# Redesigning a minibinder against a UspA domain-containing protein

Our target was a UspA domain-containing protein from *Furfurilactobacillus siliginis*.

Target sequence: MAAMSETRKQVLVAVDMSRHANVVVDFAIYVARKTGLGMLITYVINESAYHMDADDPNLSRVINSESDFAHRQLEEFAQRAQKRGVDDCDIQVLYGNPKEVLVHAASAAIIDHVIIGAHGKHSVSDTVIGSTTDFVVYRSSKTVTVVKS

Starting binder: MKKEFMFDNGVPAMILEGYVFIGGEQYPIKNAKDFIKVLKKMRKDAGLSKDDLKKAVENYLEVFPNLSDEEKKELKDFLKE

Here is the predicted structure of the unmutated complex.
């Protein structure tokens, strides 16, 4: 069957809402333009990081508030990509342990490779490579591009 | 009530009852002391300026208009540091 070429592969762009996120997205736009790949801008909400009891009546409110906020931030990144000529740019907000969720999301057949920042939220710490990035590099079956900023 | 804003260096933030999000980090907060702890950490980790810290405190006060005089003093004293 000759159906294989109509689905454009995408680069998975992992963002963490740190001050480094803009550099990661700008590099991913450059890659997408040079390769013809689409973009899938991905943020992972770590539900365990709320430190709230599962039956806390505010838990769903906090999760929904962060999800809405994250969607708005990712849409701004997608609009930047579209303005710069990347017409295939999707966003997604996922839930769970970022290390495992990103490796799993990257395993999808539509994902060509992963673009992720070298530094996370601890950009001024002693750690050069973030723990999520380190995990994704070693565990992903896909090529991982690590963006320094 | 909640408050969403952007620091001068492009780091996004959201403050709501019981919770604060800064630069991809999620923090439960019960009182002004908890919020101050978050700001001290994020000053280093997110590179927040003194003006950014003022903005954060101003937005916190909008979310929690009924703070005690003690809590308001704690926030003001923190900004003087």
């Amino acid at each position: 069957m000759a159906a294989m070429s109509e689905t454009r592969k995408q680069v998975l762009v992992a963002v963490d809402m740190s001050r480094h996120a803009n550099v990661v997205v700008d590099f991913a736009i450059y890659v997408a333009r040079k390769t013809g790949l689409g973009m899938l801008i991905t943020y992972v909400i770590n539900e365990s990081a709320y430190h709230m009891d599962a039956d806390d009546p505010n838990l769903s409110r906090v999760i929904n508030s962060e999800s809405d906020f994250a969607h708005r931030q990712l849409e701004e990144f997608a609009q930047r990509a579209q303005k710069r000529g990347v017409d295939d740019c999707d966003i997604q907000v996922l839930y769970g342990n970022p290390k495992e969720v990103l490796v799993h999301a990257a395993s999808a057949a539509i994902i060509d490779h992963v673009i992720i920042g070298a530094h996370g939220k601890h950009s001024v710490s002693d750690t050069v490579i973030g723990s999520t990035t380190d995990f994704v590099v070693y565990r992903s079956s896909k090529t991982v591009t690590v963006v320094k900023s | 009530m909640k408050k969403e804003f952007m620091f001068d260096n492009g780091v996004p933030a959201m403050i709501l009852e019981g919770y604060v999000f800064i630069g991809g980090e999620q923090y439960p907060i019960k009182n002004a002391k908890d919020f101050i702890k978050v700001l001290k950490k994020m000053r280093k980790d997110a590179g927040l300026s003194k003006d950014d810290l003022k903005k954060a405190v101003e937005n916190y006060l909008e979310v929690f208009p009924n703070l005690s005089d003690e809590e308001k003093k704690e926030l003001k004293d923190f900004l003087k540091e």

Every structure and binding outcome here is a prediction, with no affinity measurement behind it.

## Gln26→Ala + Asp45→Glu

In the starting binder, our first template, Gln26 on strand 4 lay against the target's Tyr50 and hydrogen-bonded to Glu66. Binder Asp45, on helix 1, only grazed the target. It was through Gln26→Ala + Asp45→Glu that the binder was modified, and its predicted affinity rose, so this mutant became the template.

Ala26 still touched Tyr50, and its backbone now hydrogen-bonded to the backbones of target Ala49 and His51, while Glu45 remained peripheral. Perhaps the smaller side chain let the strand settle against that loop, though neither change was tested alone.

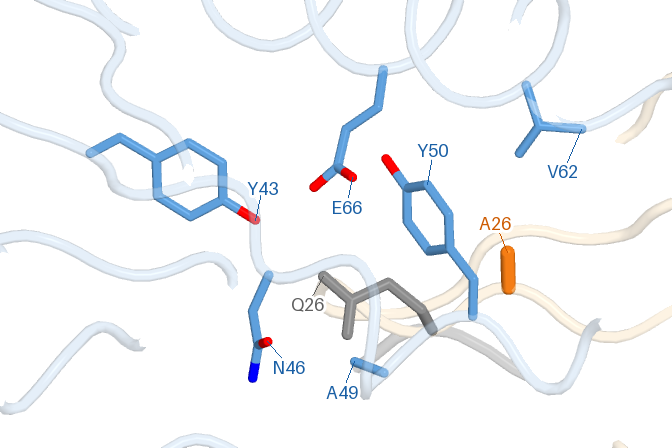
Gln26→Ala, with the old side chain in gray, the new one in orange and target residues, including Ala49, Tyr50 and Glu66, in blue. These views use one predicted model apiece and draw its polar contacts as dashes; a bond that most other predictions lack is treated as absent in the text.

## Leu16→Asp

Binder Leu16, on strand 2, just brushed the target's Arg61 and Ser65. What Leu16→Asp did, basically, was boost predicted binding, and we carried it forward.

Asp16 formed a salt bridge with Arg61, and the binder's Lys2 and Tyr19 gained hydrogen bonds to Ser65. A carboxylate presumably suited this polar, positive spot better than a greasy side chain.

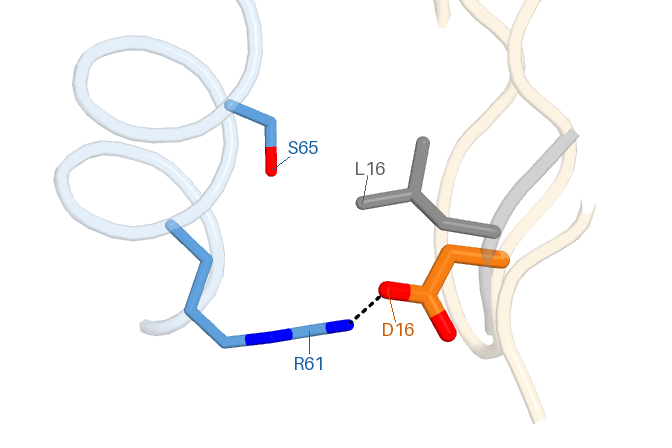
Leu16→Asp beside target Arg61 and Ser65.

## Glu17→Phe

Next door, in a binder loop, Glu17 made a backbone hydrogen bond to target Arg61. It seemed from the prediction that the Glu17→Phe mutant bound far less strongly than the template.

The backbone bond survived, but the ring found no partner, and contacts with target Ser18, Met52 and Ser65 slipped elsewhere. Losing a negative charge near Arg61 may have been the cost.

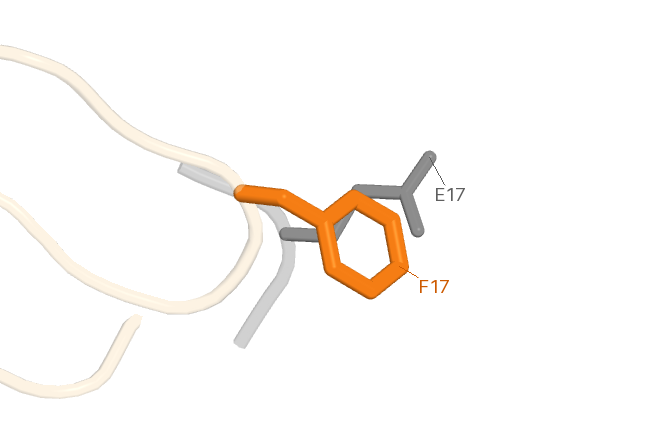
Glu17→Phe, with no target residue close enough to be drawn.

## Pro12→Lys

Binder Pro12, on strand 2, rested on the target's Met17 and Phe69. Incorporating Pro12→Lys sharply reduced computed affinity.

Yet Lys12 kept both neighbors and added hydrogen bonds to Gln73 and the Met17 backbone. Perhaps a charge was unwelcome on this hydrophobic patch, and binder Tyr27 also lost its hydrogen bond to target His51. More local contacts did not make a better design.

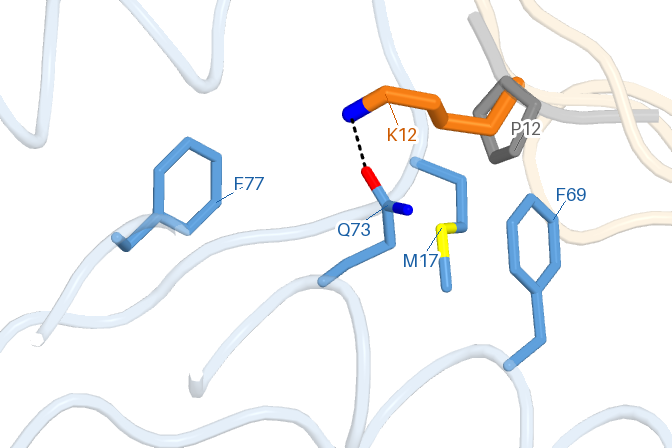
Pro12→Lys among target Met17, Phe69, Gln73 and Phe77.

## Glu25→Tyr

On strand 4, binder Glu25 nestled against target Ala49, Lys121 and His122, and hydrogen-bonded to His51 and His122. What happened to predicted binding with Glu25→Tyr was that it went down a long way.

Tyrosine kept the packing but neither hydrogen bond, and the bond from binder Tyr27 to His51 went too. This corner of lysine and histidines apparently wanted a carboxylate.

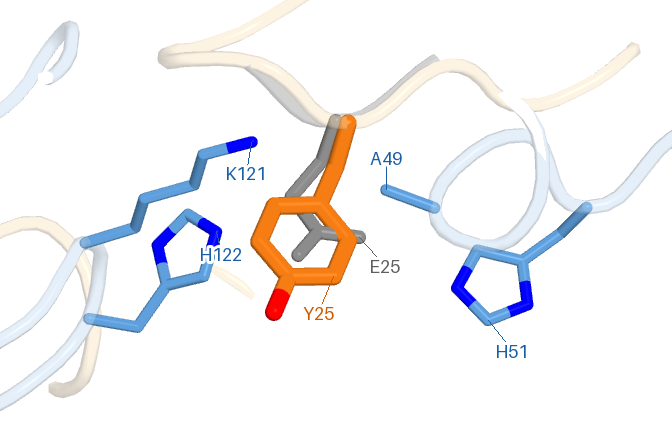
Glu25→Tyr near target Ala49, His51, Lys121 and His122.

## Phe21→Gln

Binder Phe21, on strand 3, leaned on Glu66 in a target helix. With Phe21→Gln, the binder's modelled affinity fell.

Gln21 hydrogen-bonded to target Ser65, but the Glu66 contact disappeared, and the binder's Lys2, Met14 and Tyr19 all let go of Ser65. A flexible amide was probably a poor substitute for a broad ring against the helix.

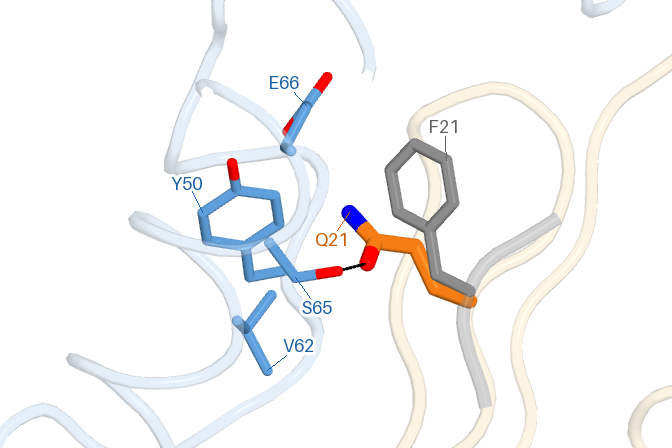
Phe21→Gln with target Tyr50, Val62, Ser65 and Glu66.

## Met6→Gln + Gly24→Phe

Binder Met6, on strand 1, touched target Phe69, while Gly24, in a binder loop, skimmed Met17, Tyr43, Ala49 and Glu66. What this pair of changes did was drastically reduce predicted binding.

The mutant could not be placed reliably on the target, so we had no contacts to read. A ring may not have fitted where glycine sat, but losing the methionine could also have mattered.

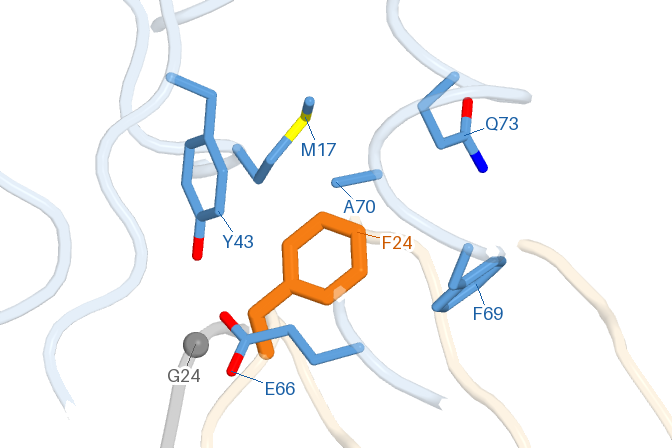
Gly24→Phe amid target Met17, Tyr43, Glu66 and Phe69.

## Val11→Ile + Pro12→Leu

On strand 2, binder Val11 contacted target Ser18 and Arg19, and Pro12 covered Met17 and Phe69. It seemed that the Val11→Ile + Pro12→Leu mutant bound about as strongly as the template in the prediction, and the template stayed.

Leu12 kept proline's partners, while Ile11 moved over to target His122. New backbone bonds to Arg19 and Asn58 came with losses elsewhere. Set beside the lysine result, this suggested that position 12 needed nonpolar character more than proline itself.

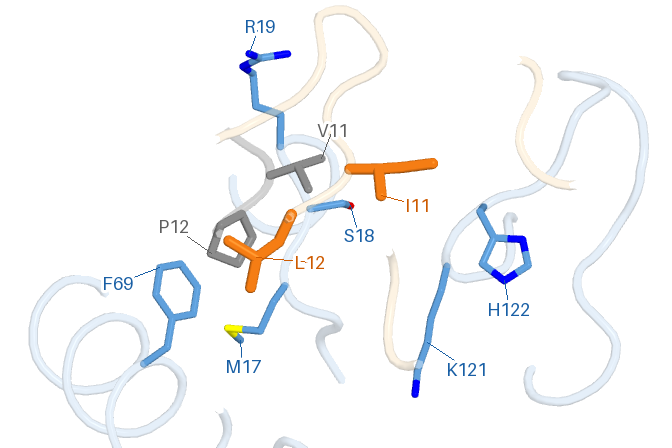
Val11→Ile + Pro12→Leu near target Met17, Ser18, Arg19, Phe69 and His122.

## Asp16→Glu + Gly47→Glu

Binder Asp16 held its salt bridge to target Arg61, and Gly47, in a binder loop, hardly reached target Arg19. Incorporating both glutamates reduced predicted affinity.

Each made a salt bridge, Glu16 to Arg61 and Glu47 to Arg19, and Glu16 also bonded to Ser65. However, the binder's Lys2 and Tyr19 lost their bonds to Ser65, and Glu17 its backbone bond to Arg61. The longer acid may have upset that network, although we could not separate the two changes.

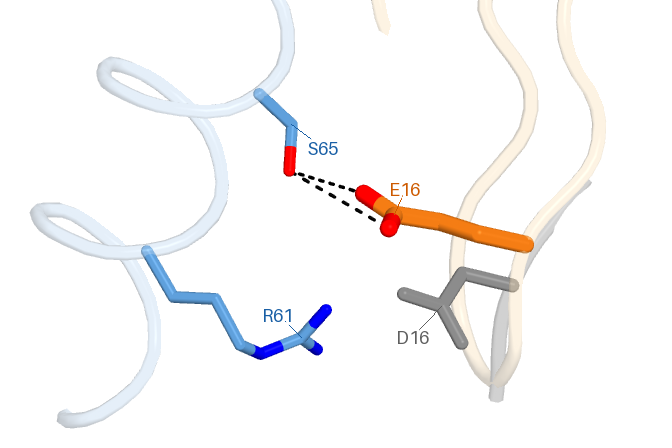
Asp16→Glu beside target Arg61 and Ser65.

## Glu17→Arg + Tyr27→Met

Binder Glu17 had its backbone bond to target Arg61, and Tyr27, on strand 4, both lay against and hydrogen-bonded to target His51. What happened to computed binding with these two changes was that it went down.

Arg17 put a positive charge right beside Arg61, and Met27 touched His51 without the hydrogen bond. Repulsion was a plausible culprit, but so was the missing aromatic ring.

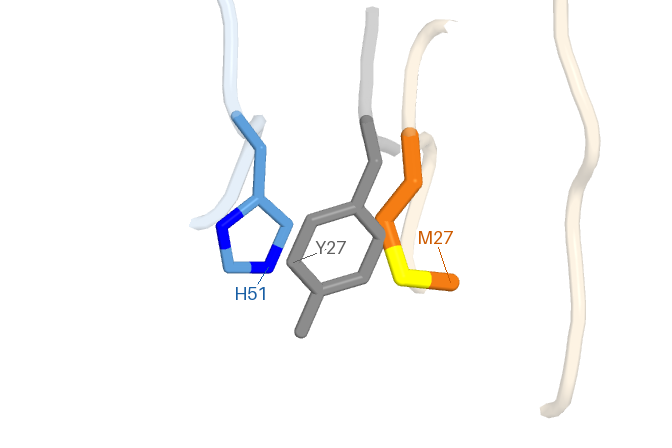
Tyr27→Met next to target His51.

## Ile22→Tyr + Lys40→Arg

Neither binder Ile22, on strand 3, nor Lys40, on helix 1, had any lasting contact with the target. It was through these two changes that the binder was next modified, and its predicted affinity rose, giving us a new template.

The new residues made no stable target contacts either. Elsewhere, binder Glu4 settled against target Arg72, Asp16 bonded to Ser65 and Tyr19 to Asn58, while some contacts with Ser18 and Arg19 faded. The effect was presumably indirect, and the contacts did not really explain it.

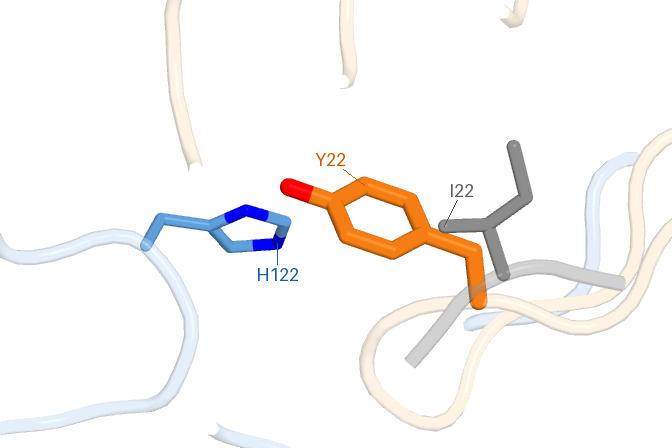
Ile22→Tyr with target His122.

## Phe21→Ile + Glu25→Asn

By now binder Phe21 spanned target Val62, Ser65, Glu66 and Phe69, while Glu25 touched Ala49 and hydrogen-bonded to His51 and His122. What Phe21→Ile + Glu25→Asn did, basically, was weaken predicted binding.

Ile21 reached only Ser65 and Glu66, and Asn25 touched Ala49 and His51 but bonded to neither histidine. Binder Gly23 also lost its backbone bond to target Lys121. Either shrinking the ring or removing the charge could have been responsible.

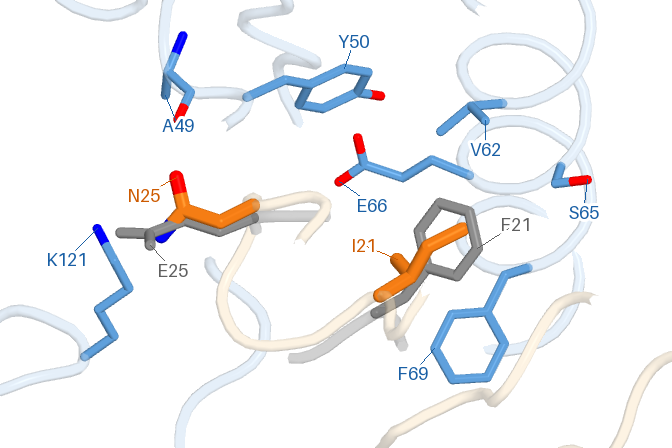
Phe21→Ile + Glu25→Asn with target Ala49, Val62, Ser65, Glu66, Phe69 and Lys121.

## Asp16→Ile

In this template, binder Asp16 hydrogen-bonded to target Ser65. The Asp16→Ile mutant appeared, in the prediction, to bind far less strongly than the template.

Ile16 touched target Val62 instead, and binder Tyr19 switched its hydrogen bond from Asn58 to Asp56. As with the original leucine, a hydrocarbon seemed a poor match for the polar surface around Arg61 and Ser65.

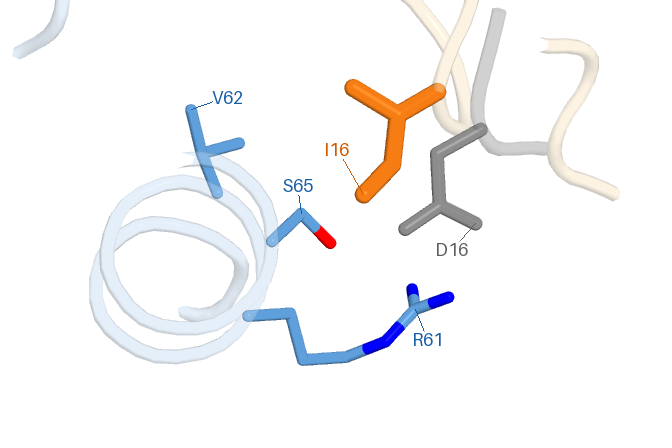
Asp16→Ile near target Arg61, Val62 and Ser65.

## Met6→Leu + Gly24→Met

Here binder Met6 only grazed target Gln73, and Gly24 lay lightly against a wall including Met17, Tyr43, Tyr50 and Glu66. Incorporating Met6→Leu + Gly24→Met greatly reduced predicted affinity.

Again, no trustworthy bound arrangement emerged. Since leucine was a mild replacement for methionine, crowding at position 24 was the likelier cause, although Gly24 was never changed alone.

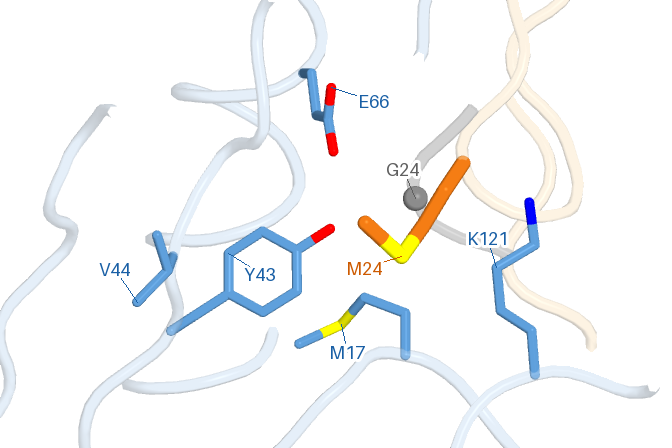
Gly24→Met amid target Met17, Tyr43, Val44, Glu66 and Lys121.

## Tyr19→His

Binder Tyr19, on strand 3, lay across target Met52 and Val62 and hydrogen-bonded to Asn58. What happened to modelled binding with Tyr19→His was that it dropped steeply.

His19 kept the hydrophobic neighbors but not the Asn58 bond, and more distant contacts with target Lys121 and His122 were lost. Tyrosine probably supplied both the surface to cover that patch and the reach to bond beyond it.

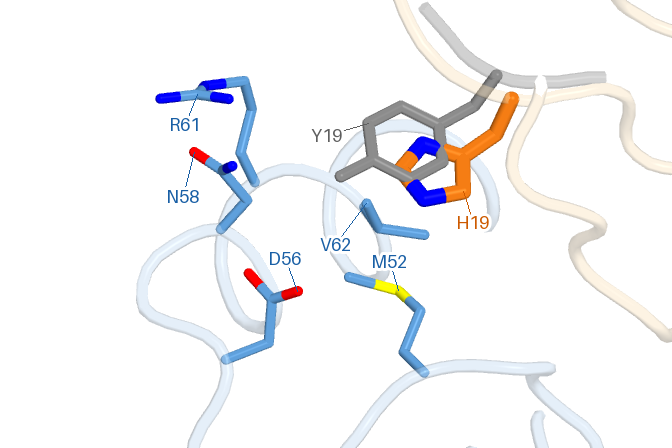
Tyr19→His with target Met52, Asp56, Asn58, Arg61 and Val62.

## Tyr27→Phe

Binder Tyr27 still rested on target His51, though by now without a hydrogen bond. With Tyr27→Phe, the binder's predicted affinity rose, and we kept the change.

Phe27 sat against His51 just as tyrosine had. The hydroxyl was apparently dispensable, but the unchanged contacts did not explain the gain.

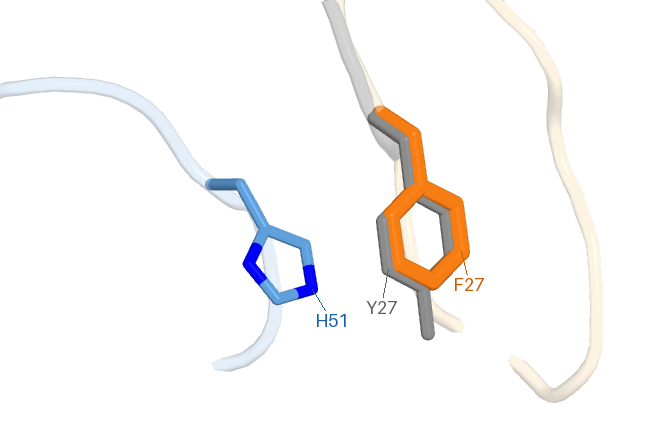
Tyr27→Phe next to target His51.

## The final design

That last mutant was the best overall, and was predicted to bind far better than the starting binder, with a confidently modelled interface. It carried Leu16→Asp + Ile22→Tyr + Gln26→Ala + Tyr27→Phe + Lys40→Arg + Asp45→Glu.

Final binder: MKKEFMFDNGVPAMIDEGYVFYGGEAFPIKNAKDFIKVLRKMRKEAGLSKDDLKKAVENYLEVFPNLSDEEKKELKDFLKE

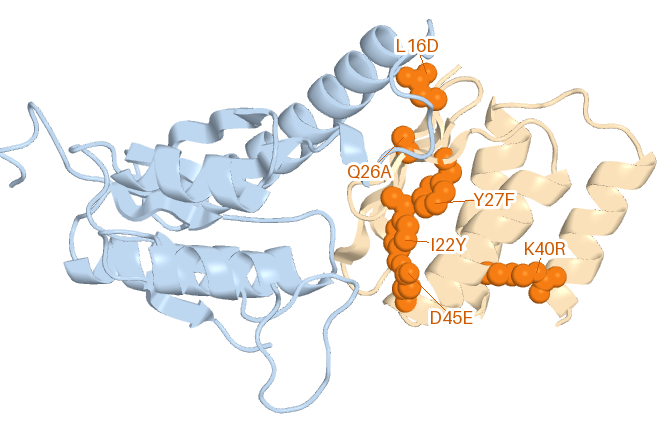
The whole final complex, with the target in pale blue, the binder in pale orange and the side chains that differ from the start as orange spheres.

## What this target wanted

So, what did the predictions favor? Along the target's helix from Asn58 to Phe69, they favored large aromatics on the binder: Tyr19, covering Met52 and Val62 and bonding to Asn58, and Phe21, spanning Val62 to Phe69. Binder Met14 added packing there, and position 12 suited a nonpolar residue against target Met17.

Around these, they favored acids facing the target's basic and polar groups: a short Asp16 by Ser65 and Arg61, Glu17 by Arg61, and Glu25 by His51 and Lys121. Binder Glu4, never varied, paired with target Arg72. At the target's loop from Ala49 to His51, the preferred design had a small Ala26, its backbone bonded to His51, and a phenylalanine at position 27.

The predictions argued against hydrophobic replacements for the acids at binder positions 16, 17 and 25, smaller residues at 19 and 21, lysine at 12, and probably a positive charge at 17 or bulk in place of Gly24. And a new hydrogen bond or salt bridge was no guarantee of better predicted binding, especially when neighboring contacts gave way.